The target is a YlxR family protein from a Tissierellia bacterium.

Target sequence: MKTRKTPLRKCVGCGEHKDKRELIRVVRSKEGQISIDPTGKLNGRGAYLCNTIACLDKAIKEKSLQRSFKSMINQETIDELRRNMEK

Starting nanobody, numbered sequentially along the chain: QVQLVESGGGLVQAGGSLRLSCAASGATSSIRAMTWFRQAPGKEREFVAAVIWKTGSPTYLPSVKGRFTISRDNAKNTVYLQMSSLKPEDTAVYYCGGSKTLNVGDEEDADYWGQGTQVTVSS

The two are predicted to dock like this:
């Protein structure tokens, strides 16, 4: 019988629950800036993603990231997020 | 199999500046982020700054933002912490950390640690 790690977080791209260390947090600050939060502790609305371009792109295409932030995400911000992701 | 070696600590007067260095060696291709933490006497180790290795993107503890700058030199596998406008409350042992992930906010998140370098800021 396999024991699962807990606590888990859900990737808003692929929908899978994974150990927090396998995910990255993206945060929208109260000022509206969207960035990667490597600390997990920056104030704002957060969402978790696998560290892959595929999961970021899926979350944007299906609007799950925008829904988490209750905000549109401009292309410059998307490009910055993509630069930090692994293929 | 990664070794991290800090240098650049010392005694400096309030308002002064120091530049810390952390050289990484060994199996460094697995490192995704480098960090600085600090620990003052009687306190827990505290996140100070991180840099995402791929892009150089920095994150800072709010109380040091605007005074400290983290940067990297990929050719030398080295991360720097430029500290300016130093205050007595910045006095601590500063530790370089390295992580195989982009999750670096807690002491337990780092996969590798250096031995630390003392920074003392006198008034």
């Amino acid at each position: 019988m396999k024991t699962r790690k807990t606590p888990l977080r859900k990737c808003v791209g692929c929908g899978e629950h994974k150990d927090k260390r396998e995910l990255i947090r993206v945060v929208r600050s109260k000022e509206g800036q969207i960035s990667i939060d490597p600390t997990g502790k920056l104030n704002g609305r957060g969402a978790y993603l696998c560290n892959t371009i595929a999961c970021l792109d899926k979350a944007i295409k299906e609007k799950s990231l925008q829904r988490s932030f209750k905000s549109m995400i401009n292309q410059e911000t998307i490009d910055e997020l993509r630069r930090n992701m692994e293929k | 199999q990664v070794q991290l070696v800090e240098s650049g600590g010392g005694l400096v007067q309030a308002g002064g500046s120091l530049r810390l260095s952390c050289a990484a060696s060994g199996a460094t291709s697995s490192i995704r982020a480098m960090t600085w933490f600090r620990q003052a006497p009687g306190k827990e180790r505290e996140f100070v700054a991180a840099v995402i290795w791929k892009t150089g993107s920095p994150t800072y503890l709010p109380s040091v933002k605007g005074r400290f700058t983290i940067s990297r030199d990929n050719a030398k596998n080295t991360v720097y912490l430029q500290m300016s406008s130093l205050k007595p409350e910045d006095t601590a042992v500063y530790y370089c950390g390295g992580s195989k992930t982009l999750n670096v906010g807690d002491e337990e998140d780092a996969d590798y640690w250096g031995q630390g370098t003392q920074v003392t800021v006198s008034s």

All structures here are computed, as is every judgment that a substitution strengthens, weakens or preserves binding; nothing was measured.

The first design is Asn103→Ala, in the nanobody's CDR3. The asparagine lies against target Lys20 and hydrogen-bonds to the backbone of Lys20 and Leu23. Given this substitution, the model expects diminished binding. Alanine rests against target Arg21 but makes neither bond, and binder Thr59 loses contact with target Pro38. A methyl group probably cannot replace an amide that fastens the loop to the target's main chain.

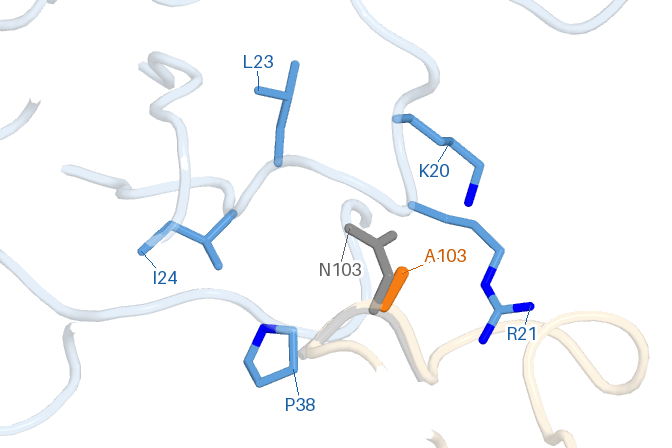
Asn103→Ala near target Lys20, Arg21 and Leu23, with the old side chain gray, the new one orange and target residues blue. Here and below, any dashes link polar atoms that lie close in one sampled model; a bond that most other predictions lack is treated as absent in the text.

Asp106→Asn/Asp111→Glu alters two CDR3 salt bridges, to target Lys41 and Arg21 respectively. With the starting design as the baseline, the pair sharply lowers predicted affinity. No reliable binding arrangement emerges. One substitution removes a charge and the other extends a charged side chain, and their effects cannot be separated.

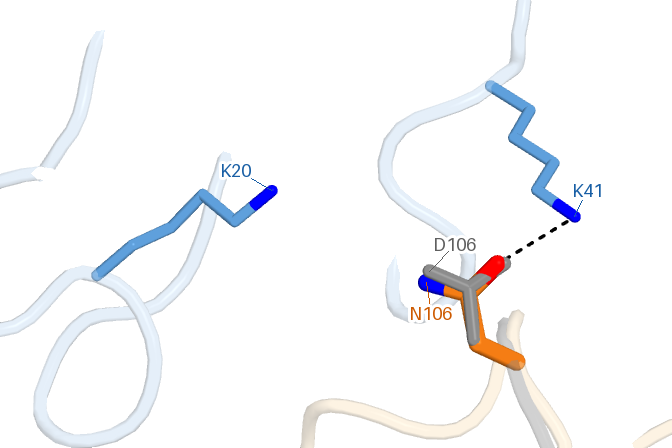
Asp106→Asn with target Lys20 and Lys41.

Ser99→Gln/Asp106→Glu lengthens two CDR3 residues: the serine that hydrogen-bonds to target Arg21 and the aspartate paired with Lys41. Introduced into this binder, they are predicted to impair binding severely, and the complex cannot be modelled with confidence. Charge is conserved, so the added length at either site may be the difficulty.

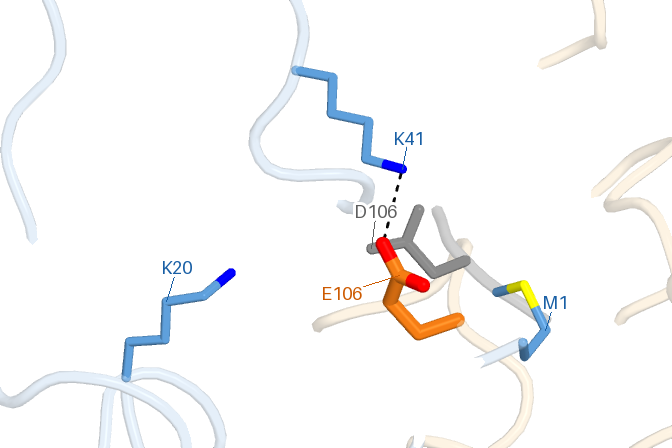
Asp106→Glu with target Met1, Lys20 and Lys41.

The next design, Asp109→Ser, changes a CDR3 residue whose backbone hydrogen-bonds to target Arg21. Predicted affinity worsens. The backbone bond survives, so the contacts do not explain the loss, although a negative charge may be useful near this basic part of the target.

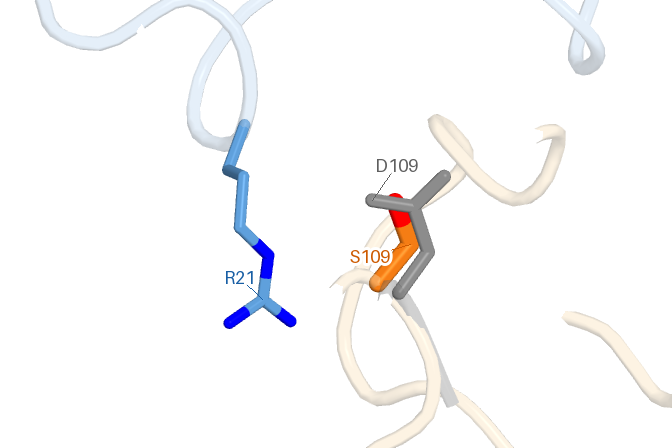
Asp109→Ser with target Arg21.

In CDR2, Ile52→Pro replaces a side chain that lies against Ile36, on a target strand. Grafting it onto the current lead, still the starting design, greatly loosens the modelled grip. The binder's placement becomes uncertain. Proline restricts the backbone and lacks an amide hydrogen, so it may distort CDR2.

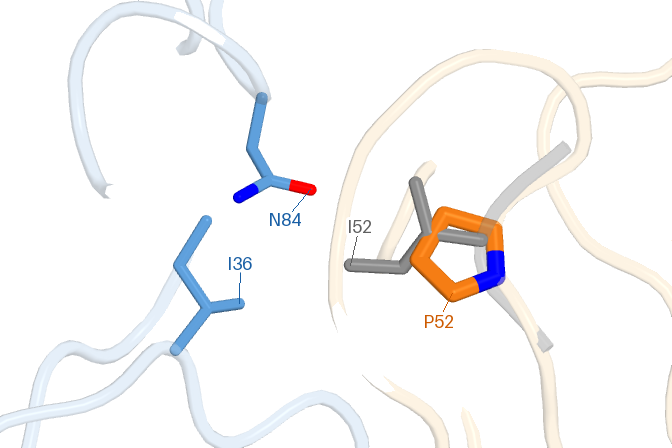
Ile52→Pro, laid onto the earlier design's pose, with target Ile36 and Asn84.

Thr59→Val/Leu102→Phe changes a CDR2 contact with target Pro38 and a CDR3 contact with target Ile24. The pair leaves the nanobody a much weaker binder in prediction. With no dependable structure, neither substitution can be singled out, although simply adding nonpolar character at these sites appears insufficient.

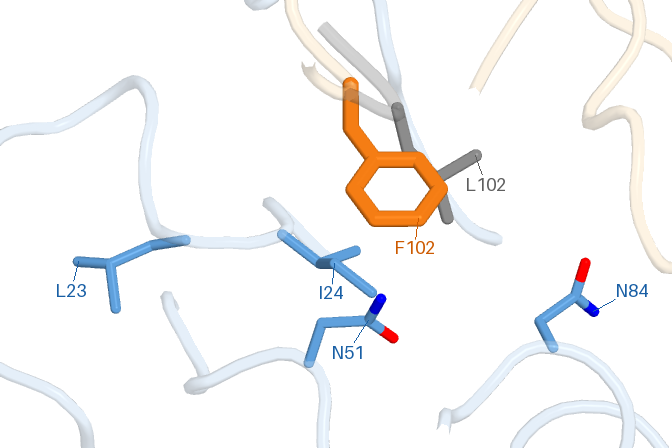
Leu102→Phe with target Leu23, Ile24, Asn51 and Asn84.

Thr59→Tyr changes only the CDR2 residue beside target Pro38. Given this substitution, the model expects improved binding, and the design becomes the current lead. Tyrosine reaches Pro38, Thr39 and Leu42, and binder Val104 gains contact with Thr39. The broad ring probably covers this target loop better than threonine can. That appears to outweigh the contacts lost between binder Ile52 and target Ile36, and between binder Thr55 and target Arg83 and Asn84.

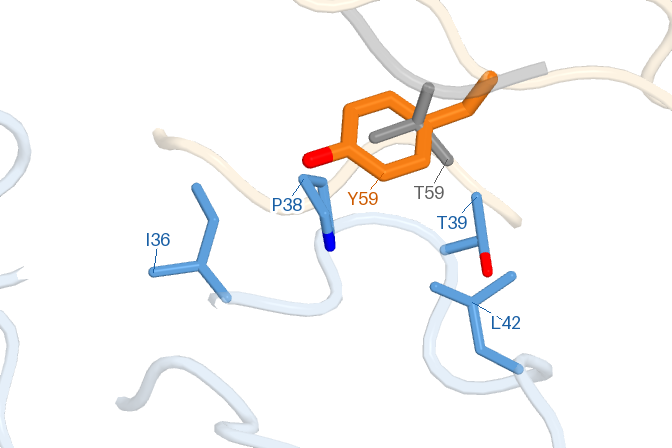
Thr59→Tyr with target Ile36, Pro38, Thr39 and Leu42.

Thr101→Ile/Asp109→Thr alters two CDR3 residues that, in the current lead, only graze the target: Thr101 at Arg21, and Asp109 at Lys20 and Arg21. Against that baseline, computed affinity falls steeply, and no trustworthy complex is found. Both substitutions tried at position 109 remove its charge, which may contribute, but the isoleucine could equally be responsible here.

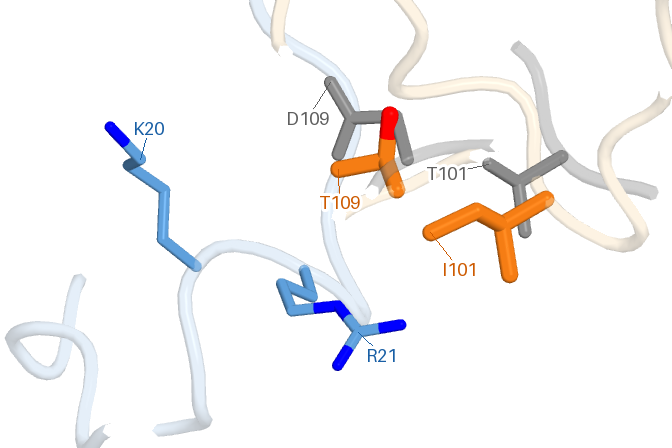
Thr101→Ile/Asp109→Thr with target Lys20 and Arg21.

Leu102→Trp/Asp106→Tyr replaces the leucine against target Ile24 and the aspartate that now forms salt bridges with both Lys20 and Lys41. Introduced together, they improve predicted binding, and both join Tyr59 in the current lead. Tryptophan trades Ile24 for a wider surface formed by Asn51, Asn84, Met85 and Glu86, while tyrosine lies against Lys41. Binder Lys54 shifts a hydrogen bond from the backbone of target Arg83 to that of Glu86. The two rings may bury enough surface to repay the lost salt bridges, though their separate shares are unknown.

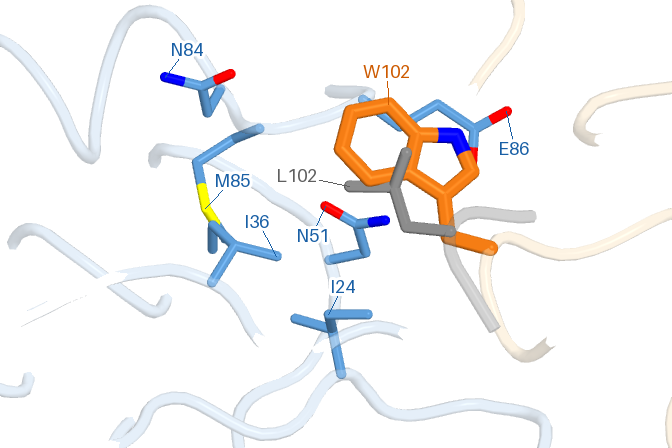
Leu102→Trp with target Ile24, Ile36, Asn51, Asn84, Met85 and Glu86.

Glu108→Leu changes a CDR3 residue in marginal contact with target Arg21. Predicted affinity worsens greatly, and the model cannot settle on a bound arrangement. So light a contact does not account for this; the glutamate may support the loop's shape or complement the target's positive charge.

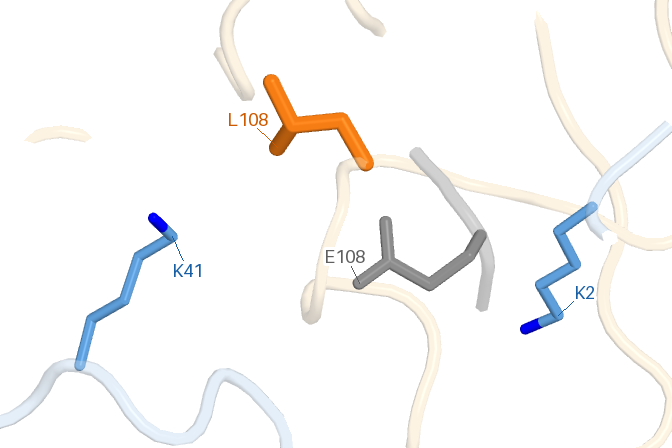
Glu108→Leu, laid onto the earlier design's pose, with target Lys2 and Lys41.

Ser99→Ala removes the hydroxyl from a residue that now only brushes target Arg21. Grafted onto the current lead, it considerably loosens the predicted grip. Alanine keeps no consistent target contact, binder Lys54 loses its bond to the Glu86 backbone, and Trp102 parts from Met85. Together with the earlier glutamine design, this suggests that a small polar side chain here helps to position CDR3.

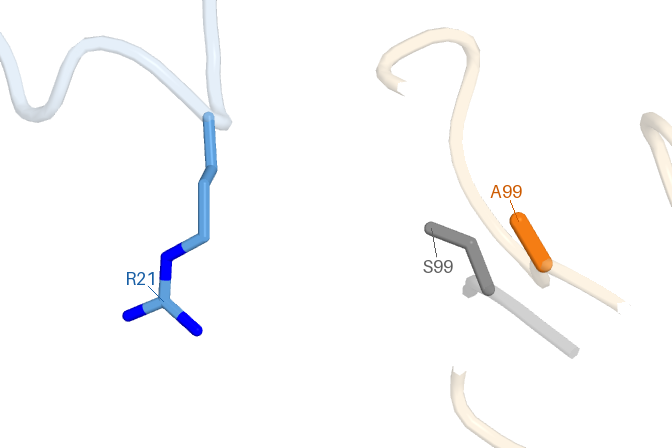
Ser99→Ala with target Arg21.

Ser57→Thr adds a methyl group to a CDR2 residue at the fringe of target Asn84. It leaves the nanobody about as good a binder in the model, and the current lead is retained. Threonine makes the same faint contact, so the methyl probably finds little to bury or obstruct.

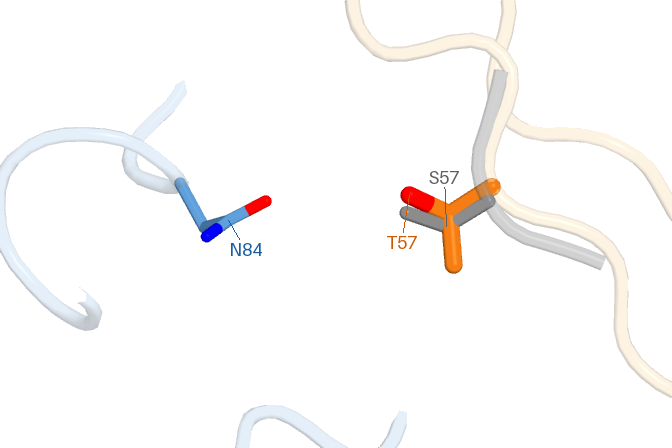
Ser57→Thr with target Asn84.

Tyr106→Ser removes the ring lying against target Lys41. Given this substitution, the model expects greatly diminished binding. Serine only skims Lys20 and Lys41. Binder Trp102 gains a hydrogen bond to target Glu86 but loses Met85, and Lys54 loses its bonds to the backbone of both. The ring therefore seems to matter in its own right, perhaps by covering the lysine's aliphatic stem and steadying the wider interface.

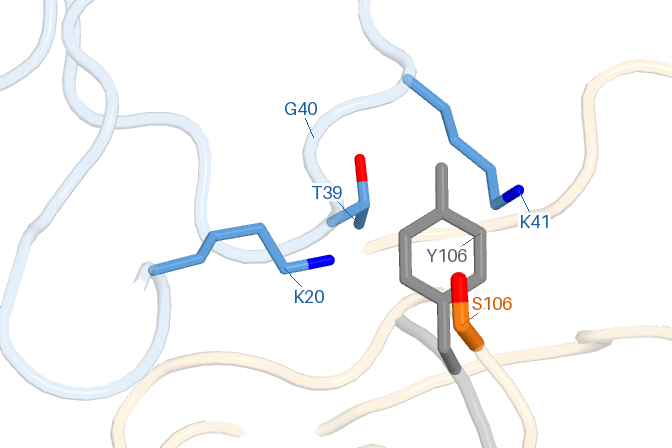
Tyr106→Ser with target Lys20, Thr39, Gly40 and Lys41.

Gly105→Ser adds a side chain where CDR3 passes lightly over target Pro38, Thr39 and Lys41. With the current lead as the baseline, it sharply lowers predicted affinity. The model yields no credible complex. The loop may need a backbone conformation here that glycine adopts most readily.

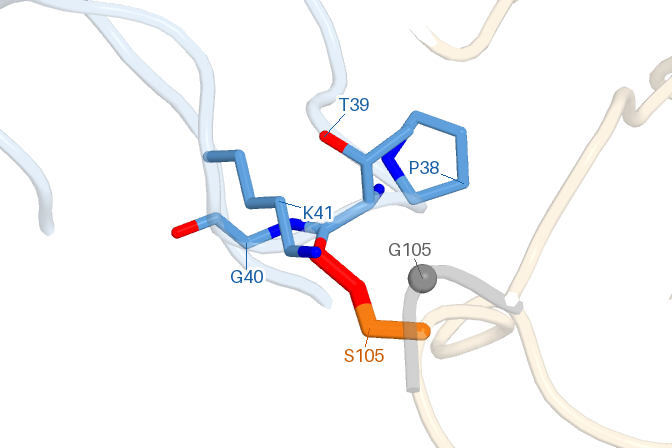
Gly105→Ser with target Pro38, Thr39, Gly40 and Lys41.

Gly105→Tyr/Asp111→Glu replaces the same glycine along with the aspartate paired with target Arg21. Introduced into this binder, the pair severely impairs predicted binding. Tyrosine meets Thr39 and Lys41, but glutamate holds no stable target contact. Binder Lys54 again loses its bonds to Met85 and Glu86, and Trp102 leaves Met85. Either the missing glycine or the broken salt bridge could be the cause.

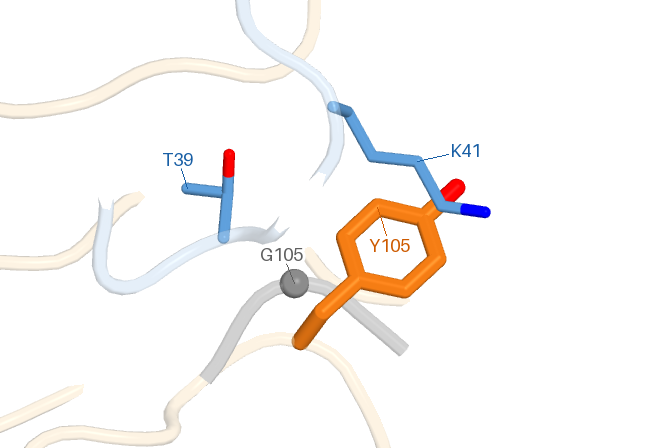
Gly105→Tyr with target Thr39 and Lys41.

Tyr59→Thr/Trp102→Leu restores two starting residues, removing the rings against target Pro38 and Thr39 and against Asn51 and Asn84 to Glu86. Predicted affinity worsens substantially. Threonine still reaches Pro38, Thr39 and Leu42, while leucine returns to Ile24. Binder Ile52 and Lys54 revert to earlier partners, and Val104 loses Thr39. The two reversions are not separated, but Tyr106 appears unable to sustain the improvement without the other rings.

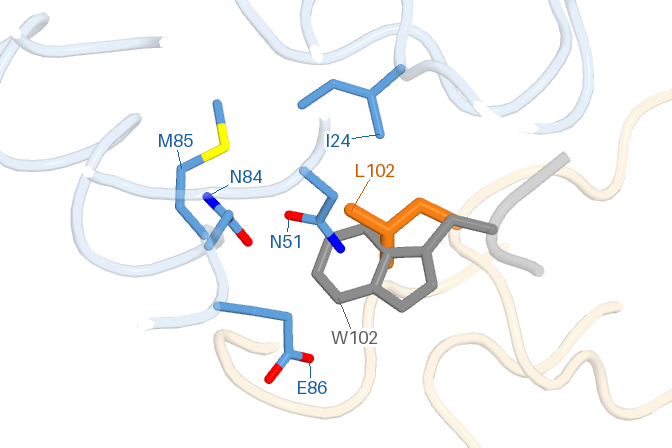
Trp102→Leu with target Ile24, Asn51, Asn84, Met85 and Glu86.

The best design overall is Thr59→Tyr/Leu102→Trp/Asp106→Tyr. It is predicted to bind far better than the starting nanobody, and its interface is modelled with confidence.

Final sequence: QVQLVESGGGLVQAGGSLRLSCAASGATSSIRAMTWFRQAPGKEREFVAAVIWKTGSPYYLPSVKGRFTISRDNAKNTVYLQMSSLKPEDTAVYYCGGSKTWNVGYEEDADYWGQGTQVTVSS

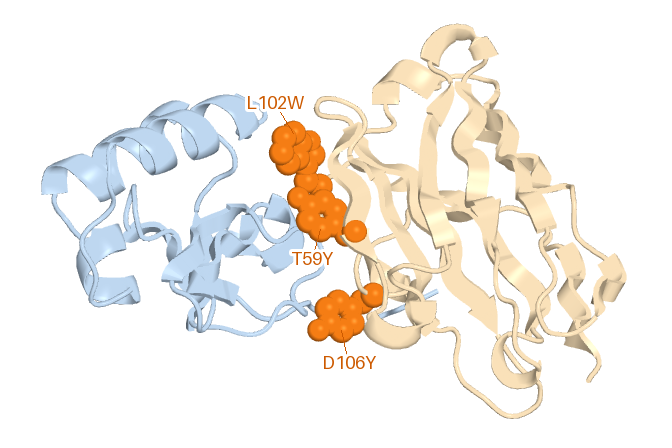
The whole final complex, with the target pale blue, the binder pale orange and the side chains that differ from the start as orange spheres.

For this target, the predictions favor aromatic side chains at three binder positions: tyrosine at 59 over target Pro38 and Thr39, tryptophan at 102 across Asn51 and Asn84 to Glu86, and tyrosine at 106 against Lys41. Binder Phe47, Ile52 and Val104 add nonpolar cover to the Pro38 and Thr39 loop, and Val104 also makes a main-chain hydrogen bond with Pro38.

Polar contacts complete the favored interface. Binder Asn103 bonds to the backbone of target Arg21 and Leu23, while Arg21 also forms a salt bridge with Asp111 and a hydrogen bond with the backbone of Asp109. Binder Arg32 pairs with target Glu86, and Lys54 bonds to the backbone of Met85 and Glu86.

The predictions also favor keeping Ser99, Gly105 and the acidic residues at 108 and 109, however light some of their contacts look, whereas position 57 accepts serine or threonine. They argue against proline at 52, alanine at 103 and serine at 106, and less certainly against glutamate at 111, which was only tried alongside other substitutions.